The target is a Pseudomonas fimbrial expression transcriptional regulator of the PapB/FocB family: MPQPTSTEAVYLVAGKVSASHYDRLVEKHTDIRSKTAINAMREHLVNGVSQAEACRMHGARPSTVCISLKILQKASGEILELMKEPFYQQAVAGELTEQVSA

The starting design is a 77-residue minibinder: SELEKAIKKVAKEVKDSPKKLKKLEEAKEKIEKAPASKLANIMGEIENDMPGVSDKVMGQLGAVILKKVEKLLNENS

The site on the target combines a helical face (Ser63, Thr64, Cys66, Ile67, Ser68, Lys70, Ile71, Lys74) with loop residues (Asp31 to Ser34, and Arg61). The binder meets it with helices 3 and 4. All structures and outcomes here are computed rather than measured, so real binding may differ. Mutations are always in the binder, and each variant is compared with the parent sequence, the best design so far.

Problem: Ser77, the binder's last residue, has no steady contact with the target. Is the S77R variant predicted to bind more strongly than the parent sequence?

Solution: No, the prediction is equivalent, and the parent stays. Arg77 also finds no lasting partner. Binder Asn76 gains a hydrogen bond to target Lys74, without evident benefit.

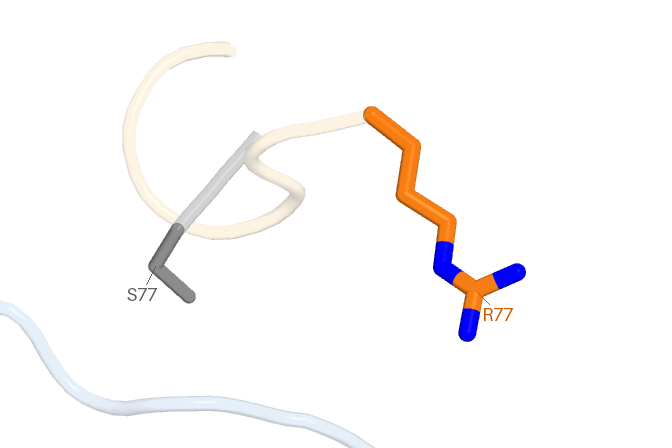
S77R, with the old binder laid onto the new pose, the old side chain gray and the new one orange; target residues, blue in these close-ups, are too distant to be drawn. These views use one predicted model apiece and draw its polar contacts as dashes; a bond that most other predictions lack is treated as absent in the text.

Problem: Binder Asn41, in helix 3, hydrogen-bonds to the backbone of target Asp31 and Arg33 and rests against Ile32 and Arg33. In the model, does N41W tighten or loosen the complex?

Solution: It loosens the modelled complex, and the variant cannot be placed reliably. A bulky indole probably cannot reproduce the small amide's bonds to the loop backbone.

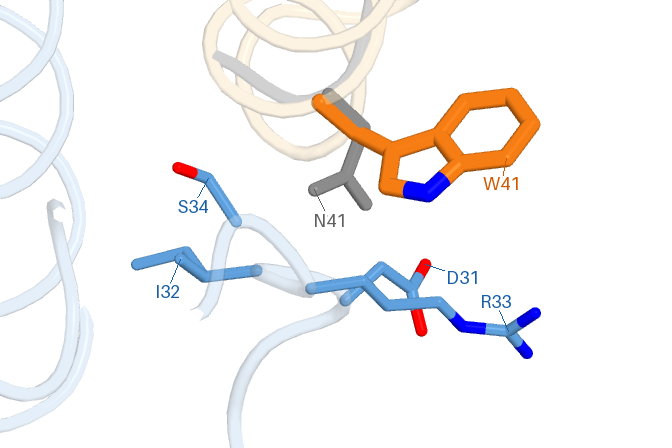
N41W beside target Asp31, Ile32, Arg33 and Ser34.

Problem: In helix 4, binder Glu70 lies against target Lys70 and forms a salt bridge with it, while binder Asn74 has no regular partner. Is E70W/N74H expected to keep, gain or lose binding?

Solution: It is likely to lose binding, and its placement is uncertain. Removing the charge that pairs with Lys70 may contribute, but either mutation could be responsible.

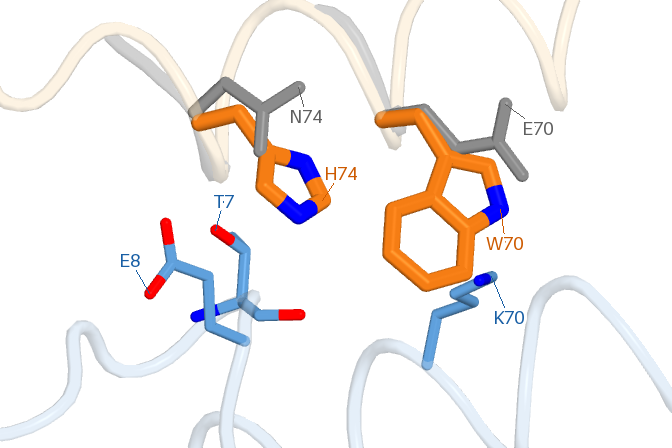
E70W/N74H laid onto the parent's pose, near target Thr7, Glu8 and Lys70.

Problem: Binder Val69, in helix 4, only grazes target Ile67 and Lys70. What is the predicted binding outcome of V69A?

Solution: A predicted reduction, with no dependable binding geometry. Such light contacts hardly explain it; valine may support the neighboring side chains or the binder's own fold.

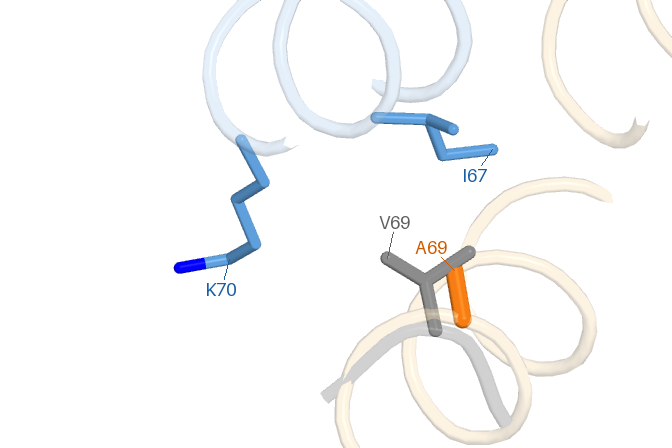
V69A with target Ile67 and Lys70.

Problem: Binder Leu73, in helix 4, leans against target Lys70 and Lys74. What would you expect if L73A were tested against the target?

Solution: Expect weaker binding, as the model no longer settles on an arrangement. Lysine has a long hydrocarbon stem beneath its charge, and alanine is probably too short to cover these stems.

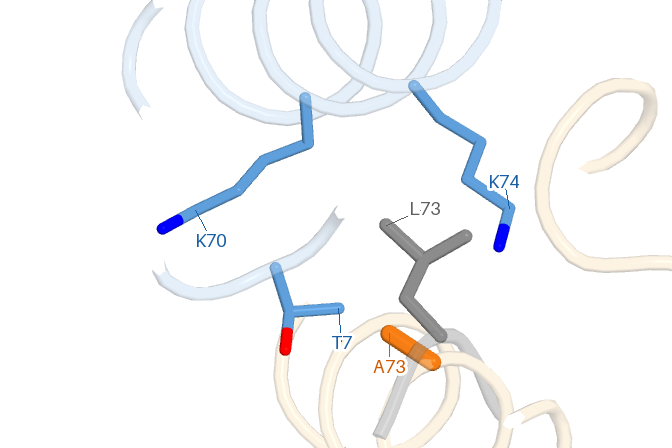
L73A laid onto the parent's pose, near target Thr7, Lys70 and Lys74.

Problem: Binder Asn41 bonds to the target's loop backbone, and binder Gly62, in helix 4, brushes target Ser63 and Ile67. Is the binder predicted to be worse after N41E/G62R?

Solution: Yes, it is predicted to bind worse, with no trustworthy pose. Glutamate lacks asparagine's hydrogen-bond donor, and arginine may crowd the target helix. Their effects cannot be separated.

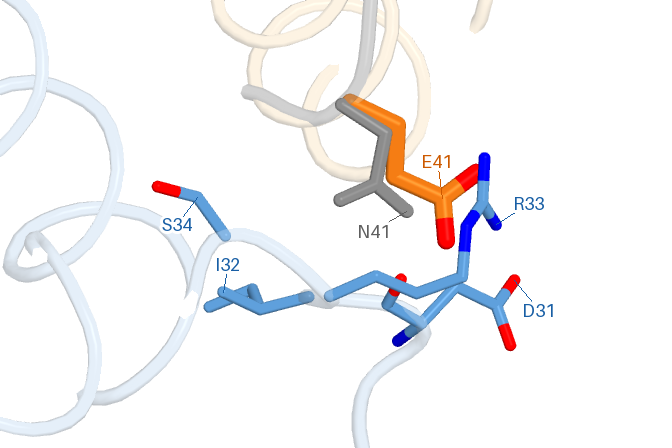
N41E laid onto the parent's pose, beside target Asp31, Ile32, Arg33 and Ser34.

Problem: Binder Leu66, in helix 4, nestles against target Cys66, Ile67 and Lys70. Is the L66H variant a stronger predicted binder than the parent sequence?

Solution: No, it is predicted to be weaker, and its position on the target is unresolved. This patch is largely nonpolar, so burying histidine's polar nitrogens there is probably costly.

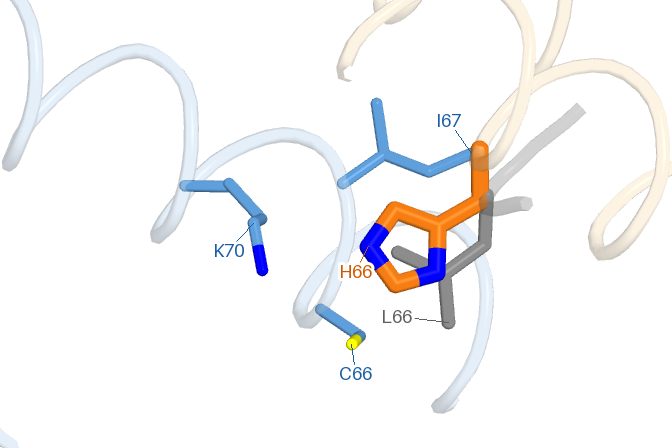
L66H with target Cys66, Ile67 and Lys70.

Problem: Binder Ile65, in helix 4, sits against target Ile67. In the model, does I65G tighten or loosen the complex?

Solution: It loosens the modelled complex, leaving no reliable pose. Glycine removes a hydrophobic contact and tends to destabilize helices, and both effects may matter.

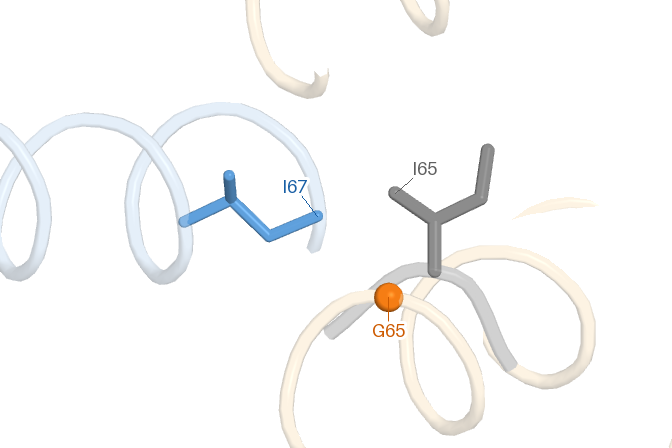
I65G with target Ile67.

Problem: In helix 3, binder Ser37 just reaches target Ile71. Binder Glu47 lies along target Arg61, pairs with its charge and hydrogen-bonds to Thr64. Is S37I/E47L expected to keep, gain or lose binding?

Solution: It is likely to lose binding, and the model cannot position it with confidence. Leucine can make neither of Glu47's polar interactions, a plausible cause, although S37I may share the blame.

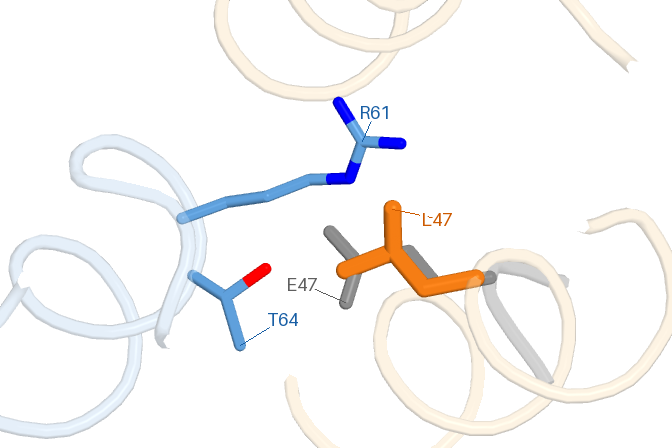
E47L laid onto the parent's pose, near target Arg61 and Thr64.

Problem: Binder Asn41 holds the target's loop backbone, and binder Glu70 pairs with target Lys70. What is the predicted binding outcome of N41D/E70D?

Solution: A predicted reduction, with an uncertain pose. Asp41 keeps asparagine's shape but cannot donate a hydrogen bond, and it brings negative charge near target Asp31. Asp70 keeps its charge but has less reach. Either could matter, though all three replacements of Asn41 are consistent with a need for its amide.

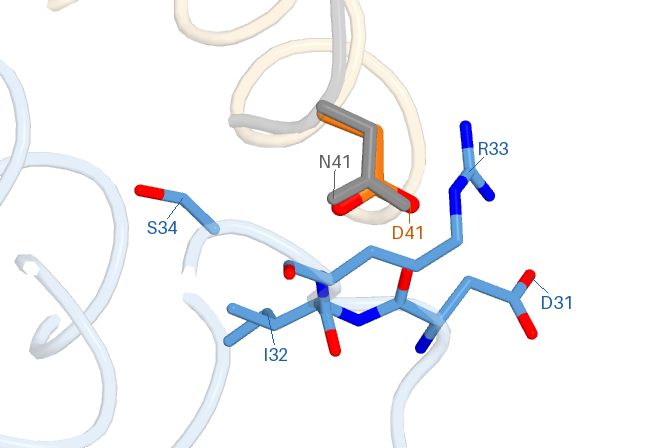
N41D laid onto the parent's pose, beside target Asp31, Ile32, Arg33 and Ser34.

Problem: Binder Glu45, in helix 3, forms a salt bridge with target Arg33, and binder Met58, in helix 4, rests on target Arg61. What would you expect from E45A/M58Y?

Solution: Expect roughly unchanged binding, so the starting design remains the parent. Ala45 loses contact with the target, while Tyr58 stays against Arg61 and adds a hydrogen bond to target Thr64. A loss and a gain may cancel, or both may be minor.

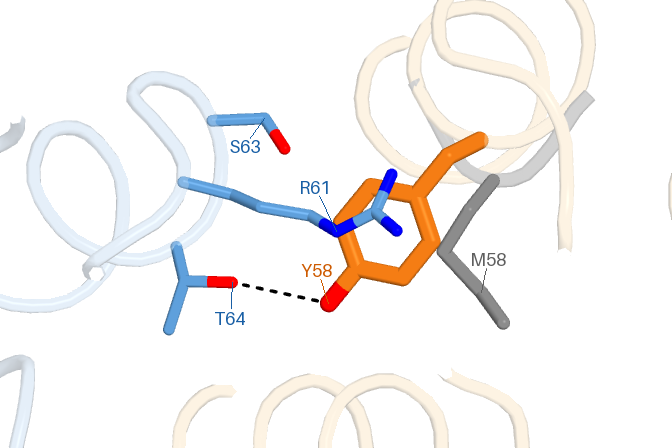
M58Y with target Arg61, Ser63 and Thr64.

Problem: In helix 3, binder Lys38 forms a salt bridge with target Asp31, and binder Gly44 makes no steady contact. Is the binder predicted to be worse after K38E/G44D?

Solution: No, it is predicted to bind better, and this variant becomes the parent sequence. Glu38 pairs with target Arg33, despite sitting near the like charge of Asp31. Asp44 fits against target Ser34 and Thr64, hydrogen-bonding to Ser34 and making a backbone hydrogen bond with Thr64. Binder Glu47 loses its salt bridge to target Arg61. The new polar contacts apparently outweigh the losses, but neither mutation can be credited alone.

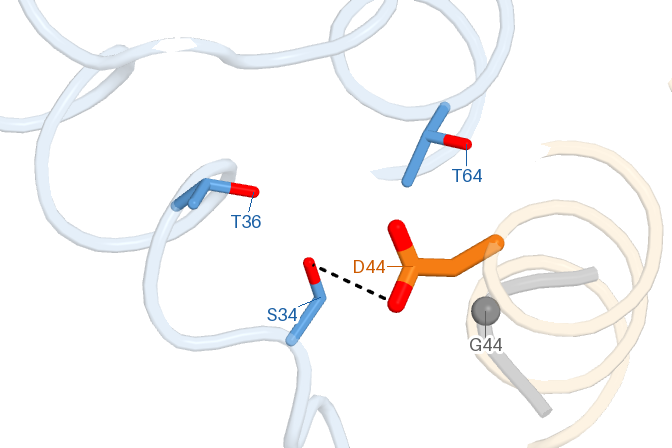
G44D with target Ser34, Thr36 and Thr64.

Problem: In helix 4, binder Lys56 has no regular partner on the target, while binder Leu66 covers target Cys66, Ile67 and Lys70. Is the K56E/L66F variant a stronger predicted binder than the parent sequence?

Solution: Yes, it is predicted to be stronger, and both mutations carry forward. Phe66 meets the same residues, Glu56 makes no steady contact, and binder Glu47 gives up a hydrogen bond to target Ser63. A larger ring without histidine's polarity may fill the patch better, though an indirect effect of K56E remains possible.

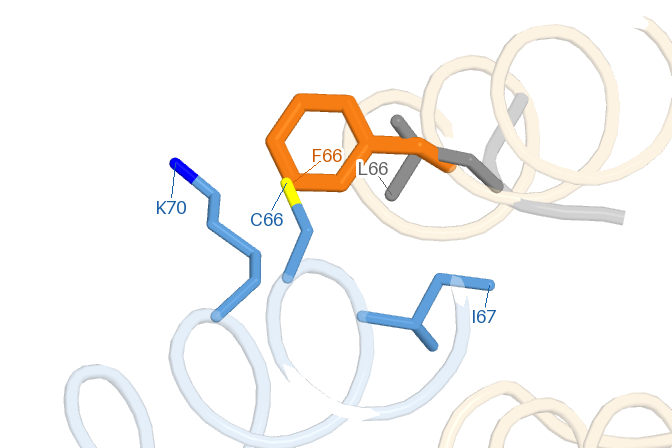
L66F with target Cys66, Ile67 and Lys70.

Problem: Binder Ile65 touches target Ile67. Binder Leu73 lies against target Lys70 and Lys74, now with a backbone hydrogen bond to Lys74. In the model, does I65F/L73E tighten or loosen the complex?

Solution: It loosens the modelled complex greatly, and no credible pose emerges. Glutamate might seem a natural partner for lysines, but it sacrifices nonpolar cover for their stems. Phe65 may also be too bulky, and the two effects are entangled.

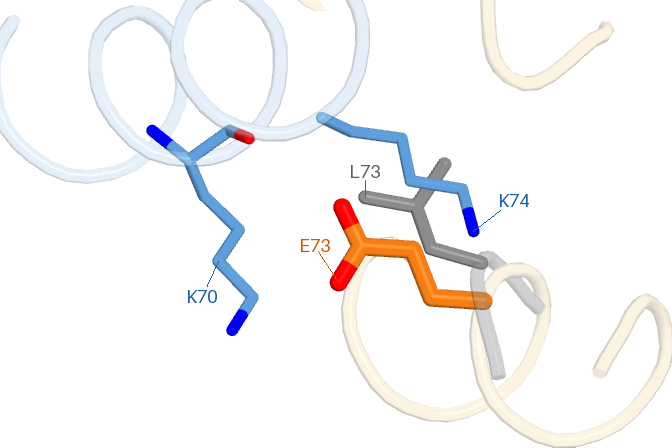
L73E laid onto the parent's pose, near target Lys70 and Lys74.

Problem: The parent still has Leu73 against target Lys70 and Lys74. Is L73F expected to keep, gain or lose binding?

Solution: It is likely to gain a great deal, and becomes the parent sequence. Phe73 retains both lysines and also reaches target Ile71, although binder Met43 loses contact with target Ser63. This single mutation, together with the alanine and glutamate variants, suggests that the position rewards a broad hydrophobic surface.

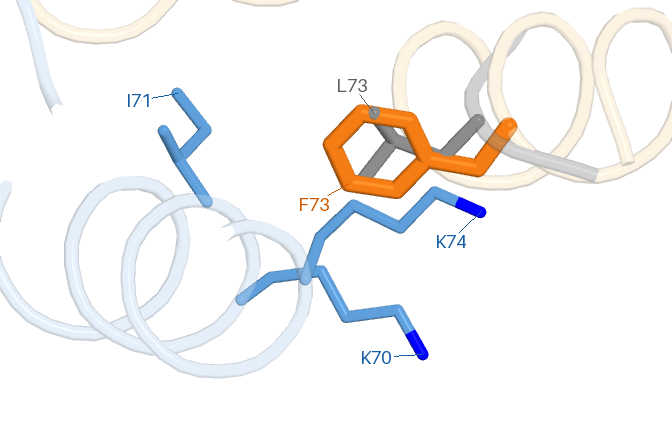
L73F with target Lys70, Ile71 and Lys74.

Problem: Binder Gly62 skims target Ser63 and Ile67, and binder Phe66 sits on target Cys66, Ile67 and Lys70. What is the predicted binding outcome of G62V/F66Y?

Solution: A large predicted reduction, with no dependable pose, so the parent stays. Valine may crowd a close approach between helices, as arginine may have done. Tyrosine may bury an unpaired hydroxyl, echoing histidine's polarity. Neither mutation is tested alone.

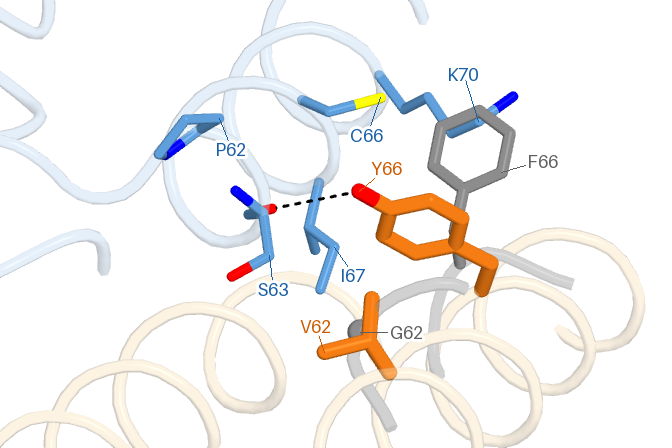
G62V/F66Y with target Pro62, Ser63, Cys66, Ile67 and Lys70.

The best design carries K38E/G44D/K56E/L66F/L73F and has a confidently modelled interface, with far better predicted binding than the start: SELEKAIKKVAKEVKDSPKKLKKLEEAKEKIEKAPASELANIMDEIENDMPGVSDEVMGQLGAVIFKKVEKLFNENS

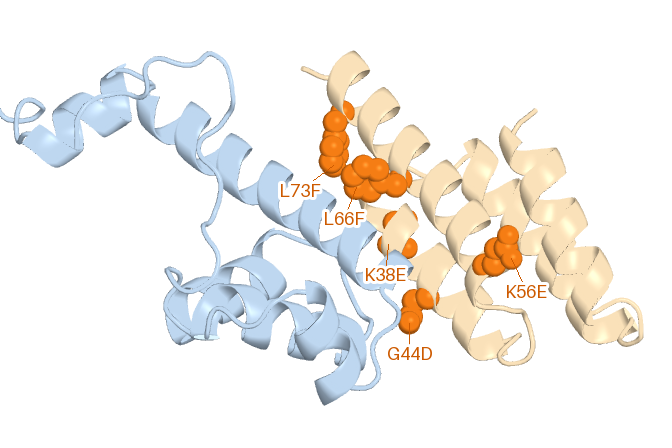
The final complex, with the target pale blue, the binder pale orange and side chains that differ from the start as orange spheres.

The predictions favor hydrophobic cover for the target helix. Binder Phe73 spans target Lys70, Ile71 and Lys74 and has the clearest support. Binder Phe66 covers target Cys66, Ile67 and Lys70, while binder Ala40, Met43 and Ile65 gather around target Ile67. Binder Val69 is worth keeping despite its light initial contacts.

Toward the target's loops, the predictions favor well-placed polar groups. Binder Asn41 supplies an amide for the backbone of target Asp31 and Arg33. Acidic binder residues do the rest: Glu38 and Glu45 pair with target Arg33, Asp44 meets target Ser34 and Thr64, and Glu47 meets target Arg61 and Thr64. Of these, Glu45 appears replaceable, at least alongside M58Y.

The predictions argue against shrinking binder positions 65, 69 or 73, replacing Asn41, or placing a polar ring at 66. With less certainty, because the mutations come in pairs, they also discourage enlarging Gly62 or Ile65, replacing Glu47 or Glu70, and putting a negative charge at 73.